Antibody Fv design against the flagellar hook-length control protein FliK

The target is FliK from an unclassified Geomicrobium, possibly a single domain of it.

Target sequence: MLNYAFSVPRAGTITSISAYFSVTAALSLIGSSVTVNAQLFSSSTPNNTFTAIPGASVNLPPLTGVISLGQTLNNIVSGLSIPVTPQTRLLLVLSATSSGISLANVVEGYASAGISIS

Starting Fv, with heavy (H:) and light (L:) chains each numbered sequentially: VH: QVQLVQSGGEVKKPGASVKVSCKASGYIFNNYGFSWVRQAPGQGLEWMGWIDLDIDETKYAQKVQGRVSMTIDTHTSTANMELRSLRSDDTAVYYCAKEYAIFFARGEPDYRLVWGQGTTVTVSS VL: DVVMTQSPLSLPVTLGQPASISCRSSQSLVDEFGNQLLSWFQQRPGQSPRRLIYKASTRASGVPDRFSGSGSGTDFTLKISRVEAEDVGVYYCMQNVQEPPTFGGGTKVEIK

Backbone model:
């Protein structure tokens, strides 16, 4: 599952992460919340082993209650200062977590994200 | 990949307290939600409650209401459940659980439900 | 609370033969969107539970296709089309239509 992997062609600094989520099925959350997250991973060697970059993530607003078809969420984190070296592989993973054990019953959608490198 | 590693088993006397820890590793979110489920010897599964720091909400099963506290230490990615005023019918294996999904630009999300290995708590007089 | 009743409590089966486990709820498990909020879990001896089925009939990731779920409303069934040795364990249904989530009492599957 390497949907957003790419190789960095030059040294730089990651400064922001932006994420977006579109709900594709209506549902009701019972006794739980769902938060969609975008987390950046790196492989500096590079190889196929990716490690989460501490602090390189953004949470979208939590989903609670009745979730409508076509509902959208977005967020951006700015002011990051994460150095990268040439040929570092970056992977941006969008995920959701739940406080209950019912997540698979309730959350469907499309996710997209991007990063800024200076 | 998230892994949940729980603290070791404990033997307690009635009236004592126990604290079970559950450390999440492998993939760390700023989103923290955990469920707790227990299983008495030879019995089925019983939901104990959940905690969600993103909405600052905690809910406990009525059977343990007033005796249980659930917390999360975000610095160590560790969920804790404390059960006080232990009774012999609190003897059980205690599990933490966390559910997550990984989304793709296309296709079905990859839904995952992860359980800790379980912590045996024995309450005997 | 929603009461979940499983039958049978014990199910001895012959390797390679089908098995069927029943779960009945005290109220409908259908939400306002038509979703059947019933899950099936497997617990092998000495292990943590594992989700097999959610939304009554959808297999969880990595679950073999010999497992299938069916049913609606208050009556649900888990089927194993050809039982294998690794299928020994206790199976639980769980509802999540109403808080708190509640589990059935379990069905122990054993090889004859």
């Amino acid at each position: 599952m390497l949907n957003y992997a790419f190789s960095v062609p030059r040294a730089g600094t990651i400064t922001s992460i932006s994420a977006y989520f579109s709900v594709t099925a209506a549902l009701s959350l019972i006794g739980s919340s769902v938060t969609v997250n975008a987390q950046l991973f790196s492989s500096s060697t590079p190889n196929n082993t990716f490690t989460a970059i501490p602090g390189a993530s953004v949470n979208l607003p939590p989903l609670t209650g009745v979730i409508s078809l076509g509902q959208t969420l977005n967020n951006i984190v700015s002011g990051l200062s994460i150095p990268v070296t040439p040929q570092t592989r970056l992977l941006l993973v969008l995920s959701a977590t739940s406080s209950g054990i019912s997540l698979a019953n309730v959350v469907e959608g499309y996710a997209s994200a991007g990063i800024s490198i200076s | 990949q998230v892994q949940l590693v729980q603290s070791g088993g404990e033997v307690k006397k009635p009236g004592a307290s126990v604290k079970v820890s559950c450390k999440a590793s492998g993939y760390i979110f700023n989103n923290y939600g955990f469920s707790w489920v227990r299983q008495a010897p030879g019995q089925g599964l019983e939901w104990m409650g959940w905690i969600d720091l993103d909405i600052d909400e905690t809910k406990y099963a009525q059977k343990v209401q007033g005796r249980v506290s659930m917390t999360i230490d975000t610095h160590t990615s560790t969920a804790n459940m404390e059960l006080r005023s232990l009774r012999s019918d609190d003897t059980a294996v205690y599990y933490c659980a966390k559910e997550y999904a990984i989304f793709f630009a296309r296709g079905e999300p990859d839904y995952r439900l992860v359980w800790g290995q379980g912590t045996t708590v024995t309450v005997s007089s | 609370d929603v009461v979940m009743t499983q039958s049978p409590l014990s199910l001895p089966v012959t390797l390679g033969q089908p098995a069927s486990i029943s779960c009945r709820s005290s109220q409908s498990l259908v939400d306002e969107f038509g979703n059947q909020l019933l899950s099936w879990f497997q617990q092998r001896p000495g292990q943590s539970p594992r989700r097999l089925i959610y939304k009554a009939s959808t297999r969880a990731s990595g679950v073999p296709d010999r497992f299938s779920g069916s049913g609606s409303g208050t009556d649900f069934t888990l089927k194993i089309s050809r039982v294998e040795a690794e299928d020994v364990g206790v199976y639980y249904c769980m509802q999540n239509v109403q808080e708190p989530p509640t589990f059935g009492g379990g069905t122990k599957v054993e090889i004859k």

All structures and binding outcomes here come from computed predictions of the interface, and none is measured.

The first mutant changes H:alanine 101 to asparagine and H:phenylalanine 104 to methionine, both in CDR-H3. Predicted binding is weaker than for the starting design, which remains the running best. Originally H:Ala101 hydrogen-bonds backbone to backbone with target Ala96, and H:Phe104 rests against target Met1. The mutant cannot be placed on the target with confidence, so neither substitution can be singled out.

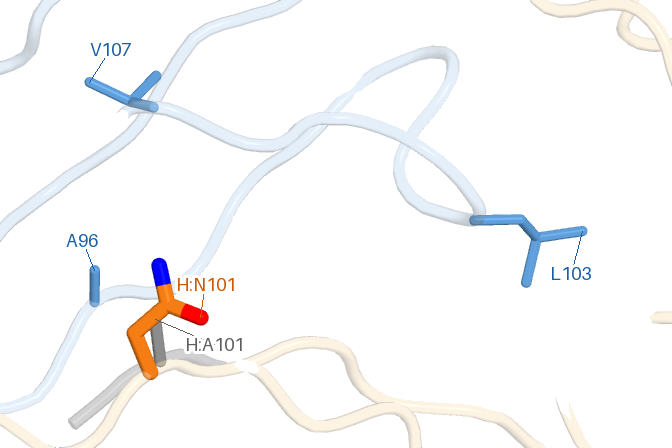
H:alanine 101 to asparagine near target Ala96, Leu103 and Val107, with the old side chain gray, the new one orange and target residues blue. Here and below, any dashes link polar atoms that lie close in one sampled model; the description keeps to bonds found in a majority of the models.

Changing H:serine 35 to glycine in CDR-H1 and L:methionine 94 to leucine in CDR-L3 leaves predicted affinity about level, and neither is kept. H:Ser35 brushes target Ser99, Gly100 and Ile101, while glycine brushes only Ser99. L:Met94 packs against target Ile101, which leucine just reaches. This slight loosening seems to be tolerated.

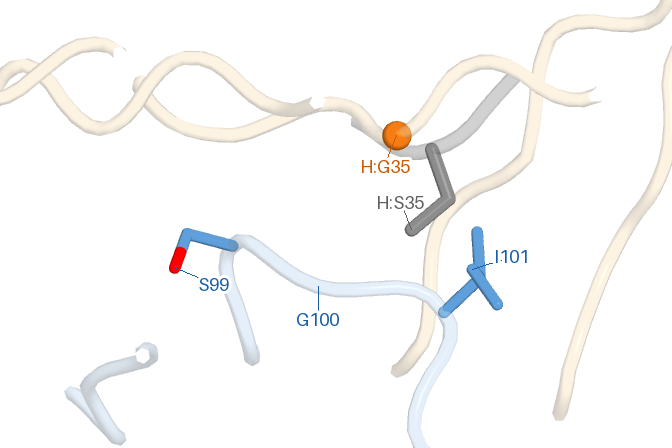
H:serine 35 to glycine, with target Ser99, Gly100 and Ile101.

With H:tyrosine 111 to phenylalanine in CDR-H3, predicted binding is essentially unchanged, and tyrosine stays. Tyrosine lies against target Val107 and hydrogen-bonds to its backbone. Phenylalanine lacks the hydroxyl and settles against target Leu103 and Ala104, so the new nonpolar contact may offset the lost bond.

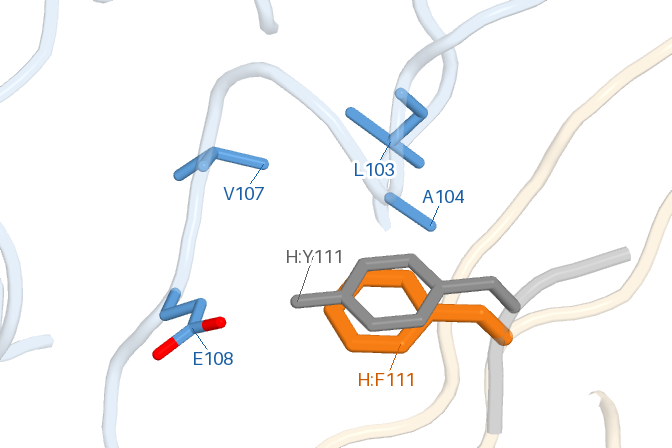
H:tyrosine 111 to phenylalanine, with target Leu103, Ala104, Val107 and Glu108.

The next mutant pairs H:arginine 112 to glutamate in CDR-H3 with L:asparagine 96 to threonine in CDR-L3. Predicted affinity holds steady, and the pair is dropped. Neither side chain at H:112 stays in touch with the target, which may be why reversing the charge is tolerated. L:Thr96 sits against target Ser102, as the asparagine does.

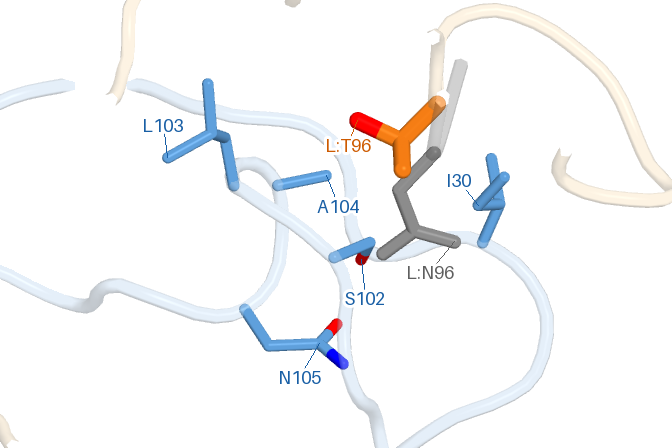
L:asparagine 96 to threonine, with target Ile30 and Ser102 through Asn105.

When the substitution is H:tryptophan 50 to glutamine in CDR-H2, predicted affinity rises, and the mutant becomes the running best. Tryptophan hydrogen-bonds to the backbone of target Gly31 and presses on Gly31, Ser32 and Ser99. Glutamine keeps the bond but packs only against Ser99. Elsewhere, H:Phe29 picks up target Gln39 and Val93, and L:Glu99 picks up Gly31. A slimmer hydrogen-bond donor may suit these small loop residues and let the Fv seat better.

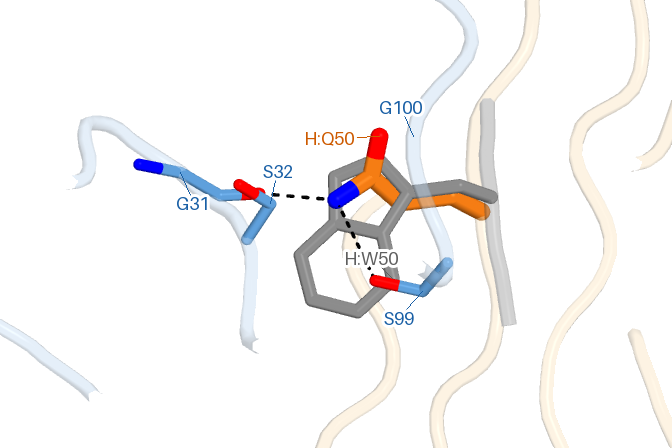
H:tryptophan 50 to glutamine, with target Gly31, Ser32, Ser99 and Gly100.

Taking H:glutamine 50 to tryptophan together with H:alanine 101 to serine makes predicted binding weaker, so the running best stands. The ring again covers target Gly31, Ser32 and Ser99, along with Gly100, and H:Phe29 lets go of Gln39 and Val93. H:Ser101 keeps the backbone pairing with target Ala96 and adds a side-chain bond to that backbone. Restoring tryptophan could account for the decline, so serine's own effect is unknown.

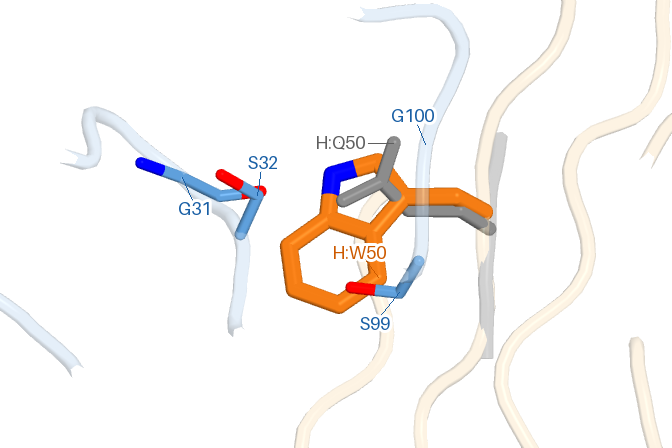
H:glutamine 50 to tryptophan, with target Gly31, Ser32, Ser99 and Gly100.

H:isoleucine 51 to serine in CDR-H2, combined with H:isoleucine 102 to leucine in CDR-H3, gives similar predicted affinity and is not carried forward. Both residues at H:51 only graze target Ser99. H:Ile102 packs against target Met1, whereas leucine lightly touches Met1, Val93, Leu94 and Ser95. Both positions appear peripheral.

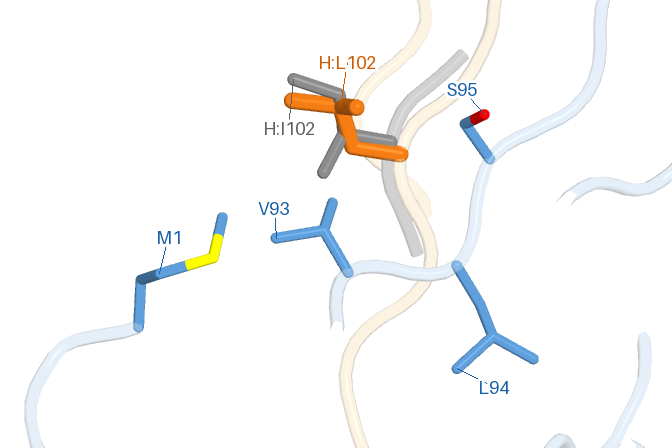
H:isoleucine 102 to leucine, with target Met1, Val93, Leu94 and Ser95.

For H:phenylalanine 29 to leucine in CDR-H1, predicted binding hardly moves, and phenylalanine is retained. The ring lies across target strand residues Gln39, Phe41, Val93 and Ser95, while leucine makes no lasting contact. The contacts do not explain why this costs so little, and it casts doubt on H:Phe29 as the source of the gain with H:Gln50.

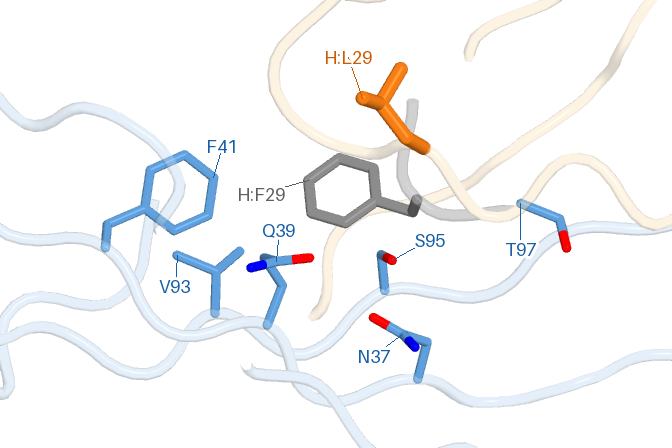
H:phenylalanine 29 to leucine, with target residues including Gln39, Phe41, Val93 and Ser95.

Another mutant combines H:aspartate 54 to asparagine in CDR-H2 with H:tyrosine 111 to tryptophan. Predicted affinity is higher, and both enter the running best. H:Asn54 keeps aspartate's hydrogen bond and packing with target Thr35, though not its contact with Pro62. H:Trp111 keeps tyrosine's contact with target Val106 and its bond to the Val107 backbone, and also packs against Val34, Ala96 and Val107. The larger ring plausibly fills this nonpolar patch better, but this mutant alone cannot divide the credit.

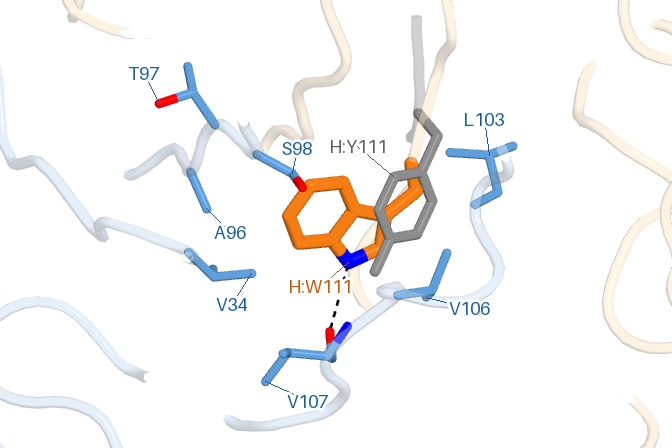
H:tyrosine 111 to tryptophan, with target residues including Val34, Ala96, Val106 and Val107.

With H:phenylalanine 104 to aspartate, predicted binding is much stronger, and this mutant takes over as the running best. Phenylalanine leans on target Met1, while aspartate has no stable contact with the target. CDR-H1 shifts as well: H:Tyr27 gains target Gln39, H:Ile28 gains Thr97 and H:Phe29 gains Thr35, as some other contacts lapse. A small charged side chain may sit comfortably in solvent and free CDR-H3 to settle differently, although the local contacts do not explain so large a gain.

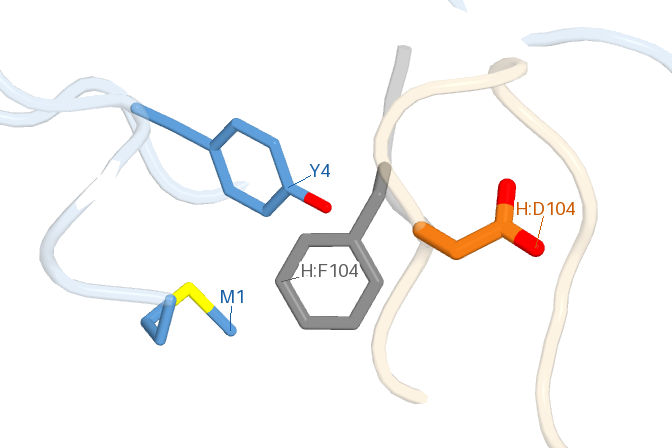
H:phenylalanine 104 to aspartate, with target Met1 and Tyr4.

Reverting H:tryptophan 111 to tyrosine makes the Fv less likely to bind, by the model, so tryptophan stays. In the running best it spans target Val34, Ala96, Thr97, Ser98 and Asn105. Tyrosine keeps the bond to the Val107 backbone but packs only against Ala104. Since tyrosine and phenylalanine fare alike, ring size probably matters more here than the hydrogen bond.

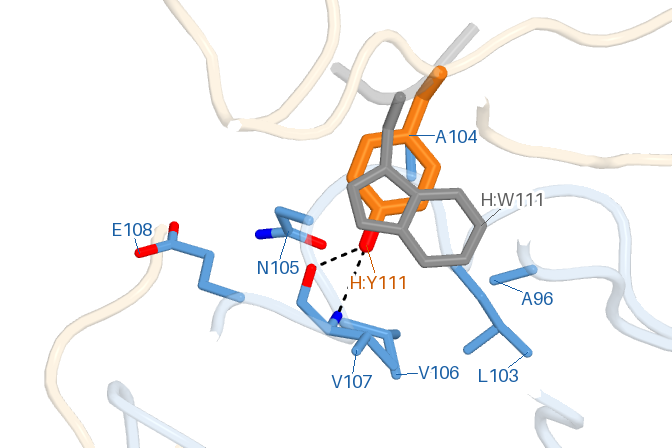
H:tryptophan 111 to tyrosine, with target Ala96 and Leu103 through Glu108.

After H:proline 109 to glutamine in CDR-H3, predicted affinity falls, and proline is kept. Proline only skims target Val107, Glu108 and Gly109. Glutamine packs against Glu108, but H:Tyr27 loses target Gln39 and H:Phe29 loses Thr35 and Asn59. Proline restricts the backbone, so its value may lie in holding the loop's shape.

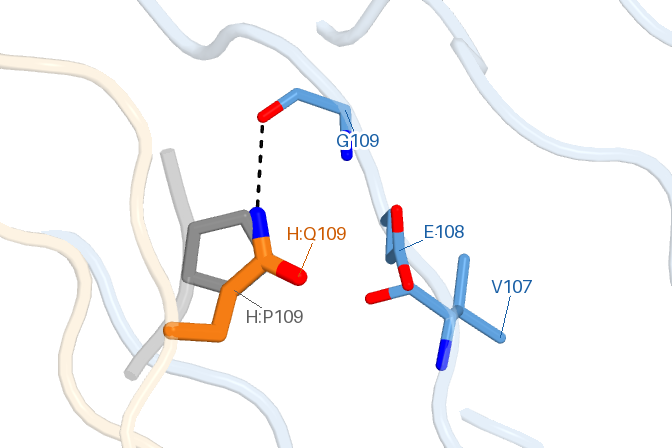
H:proline 109 to glutamine, with target Val107, Glu108 and Gly109.

Predicted affinity is lower with H:alanine 101 to isoleucine, and the running best is unchanged. Isoleucine preserves the backbone pairing with target Ala96 and adds packing against it. However, the backbone bond between H:Gly107 and target Ala111 disappears, as does the contact of H:Ile28 with Thr97. A branched side chain may crowd the loop. A preference for alanine also fits the asparagine and serine mutants, though each carries a second substitution.

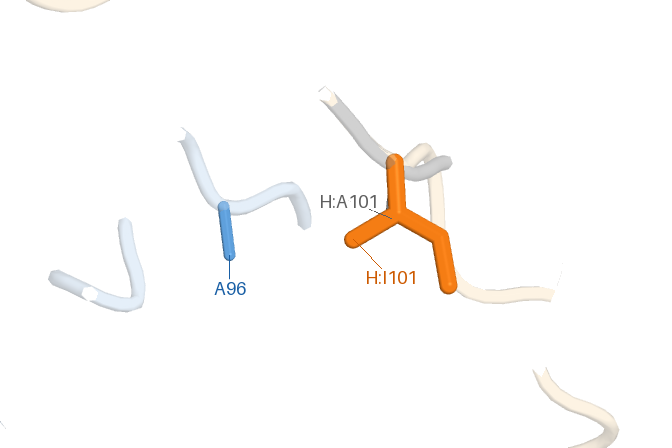
H:alanine 101 to isoleucine, with target Ala96.

Trimming L:lysine 55 to alanine in CDR-L2 leaves predicted binding much as it is, and lysine remains. The salt bridge to target Glu108 is lost, and alanine only brushes Val106. The bridge may be worth little in water, or new contacts may compensate, such as a hydrogen bond from L:Arg51 to target Ser102.

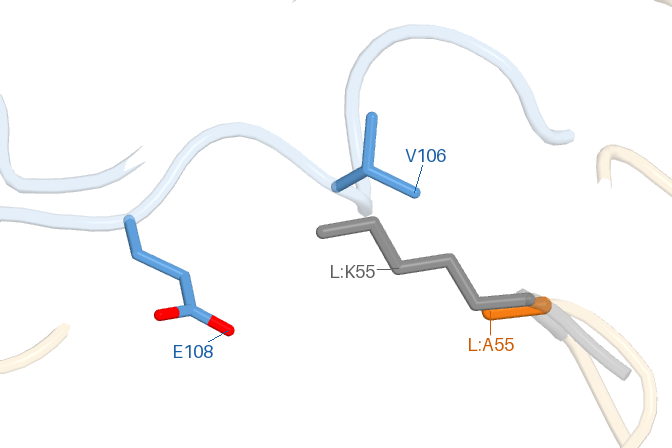
L:lysine 55 to alanine, with target Val106 and Glu108.

Returning H:asparagine 54 to aspartate makes no clear difference to predicted affinity, so asparagine is carried on. Both hydrogen-bond to target Thr35, and only asparagine rests on Pro62 here. A threonine hydroxyl can partner either side chain. Together with the reversion at H:111, this points to tryptophan as the source of their joint gain.

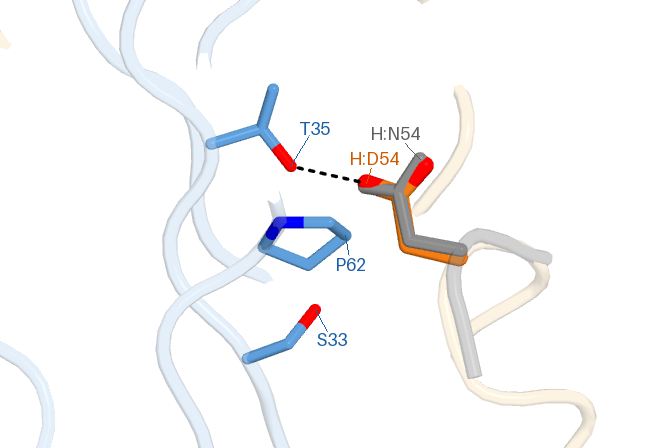
H:asparagine 54 to aspartate, with target Ser33, Thr35 and Pro62.

With H:glutamate 99 to leucine in CDR-H3, the Fv is about as likely to bind, by the model, and glutamate stays. Leucine gives up the packing and hydrogen bond with target Ser102 and lies against Ser98 and Gly100. Both residues pair backbone to backbone with Ser98, which may matter more than the side chain.

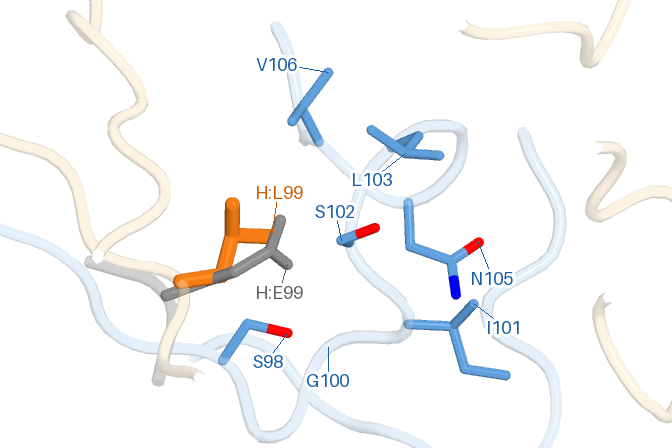
H:glutamate 99 to leucine, with target Ser98, Gly100, Ser102 and nearby residues.

The best design overall carries H:tryptophan 50 to glutamine, H:aspartate 54 to asparagine, H:phenylalanine 104 to aspartate and H:tyrosine 111 to tryptophan. Its predicted binding is far stronger than that of the starting design, and its interface is modelled with confidence.

Final sequence: VH: QVQLVQSGGEVKKPGASVKVSCKASGYIFNNYGFSWVRQAPGQGLEWMGQIDLNIDETKYAQKVQGRVSMTIDTHTSTANMELRSLRSDDTAVYYCAKEYAIFDARGEPDWRLVWGQGTTVTVSS VL: DVVMTQSPLSLPVTLGQPASISCRSSQSLVDEFGNQLLSWFQQRPGQSPRRLIYKASTRASGVPDRFSGSGSGTDFTLKISRVEAEDVGVYYCMQNVQEPPTFGGGTKVEIK

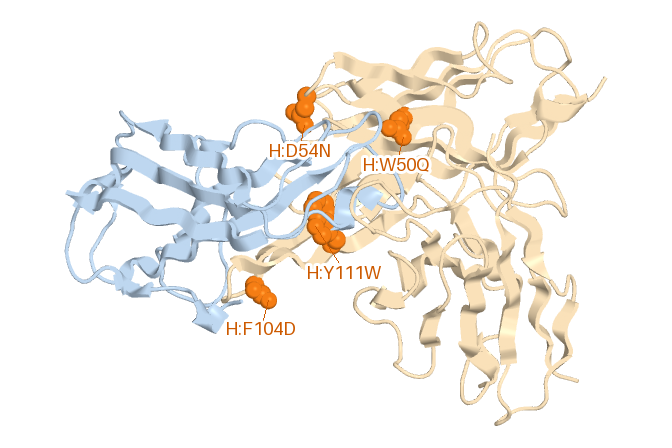
The whole final complex, with the target pale blue, the binder pale orange and side chains that differ from the start as orange spheres.

The predictions favor a CDR-H3 that pairs with the target's strands, through the backbones of H:Glu99, H:Ala101, H:Phe103 and H:Gly107 with target Ser98, Ala96, Leu94 and Ala111, respectively. Large aromatics cover the neighboring nonpolar surface. H:Trp111 lies over target Val34 and Ala96 and outperforms tyrosine, while H:Phe103, never varied, lies over Phe21, Val36 and Leu94. In CDR-H2, the predictions favor a slim polar donor such as glutamine at H:50 for the target Gly31 backbone, and accept asparagine or aspartate at H:54 for Thr35.

They also favor alanine at H:101, proline at H:109 and, most strongly, aspartate over phenylalanine at H:104. The side-chain contacts of H:Phe29, H:Glu99 and L:Lys55 each look dispensable where tested. The choices to avoid are bulk at H:101, large aromatics at H:50 and H:104, a smaller ring at H:111, and giving up the proline at H:109 for a flexible residue that touches more of the target.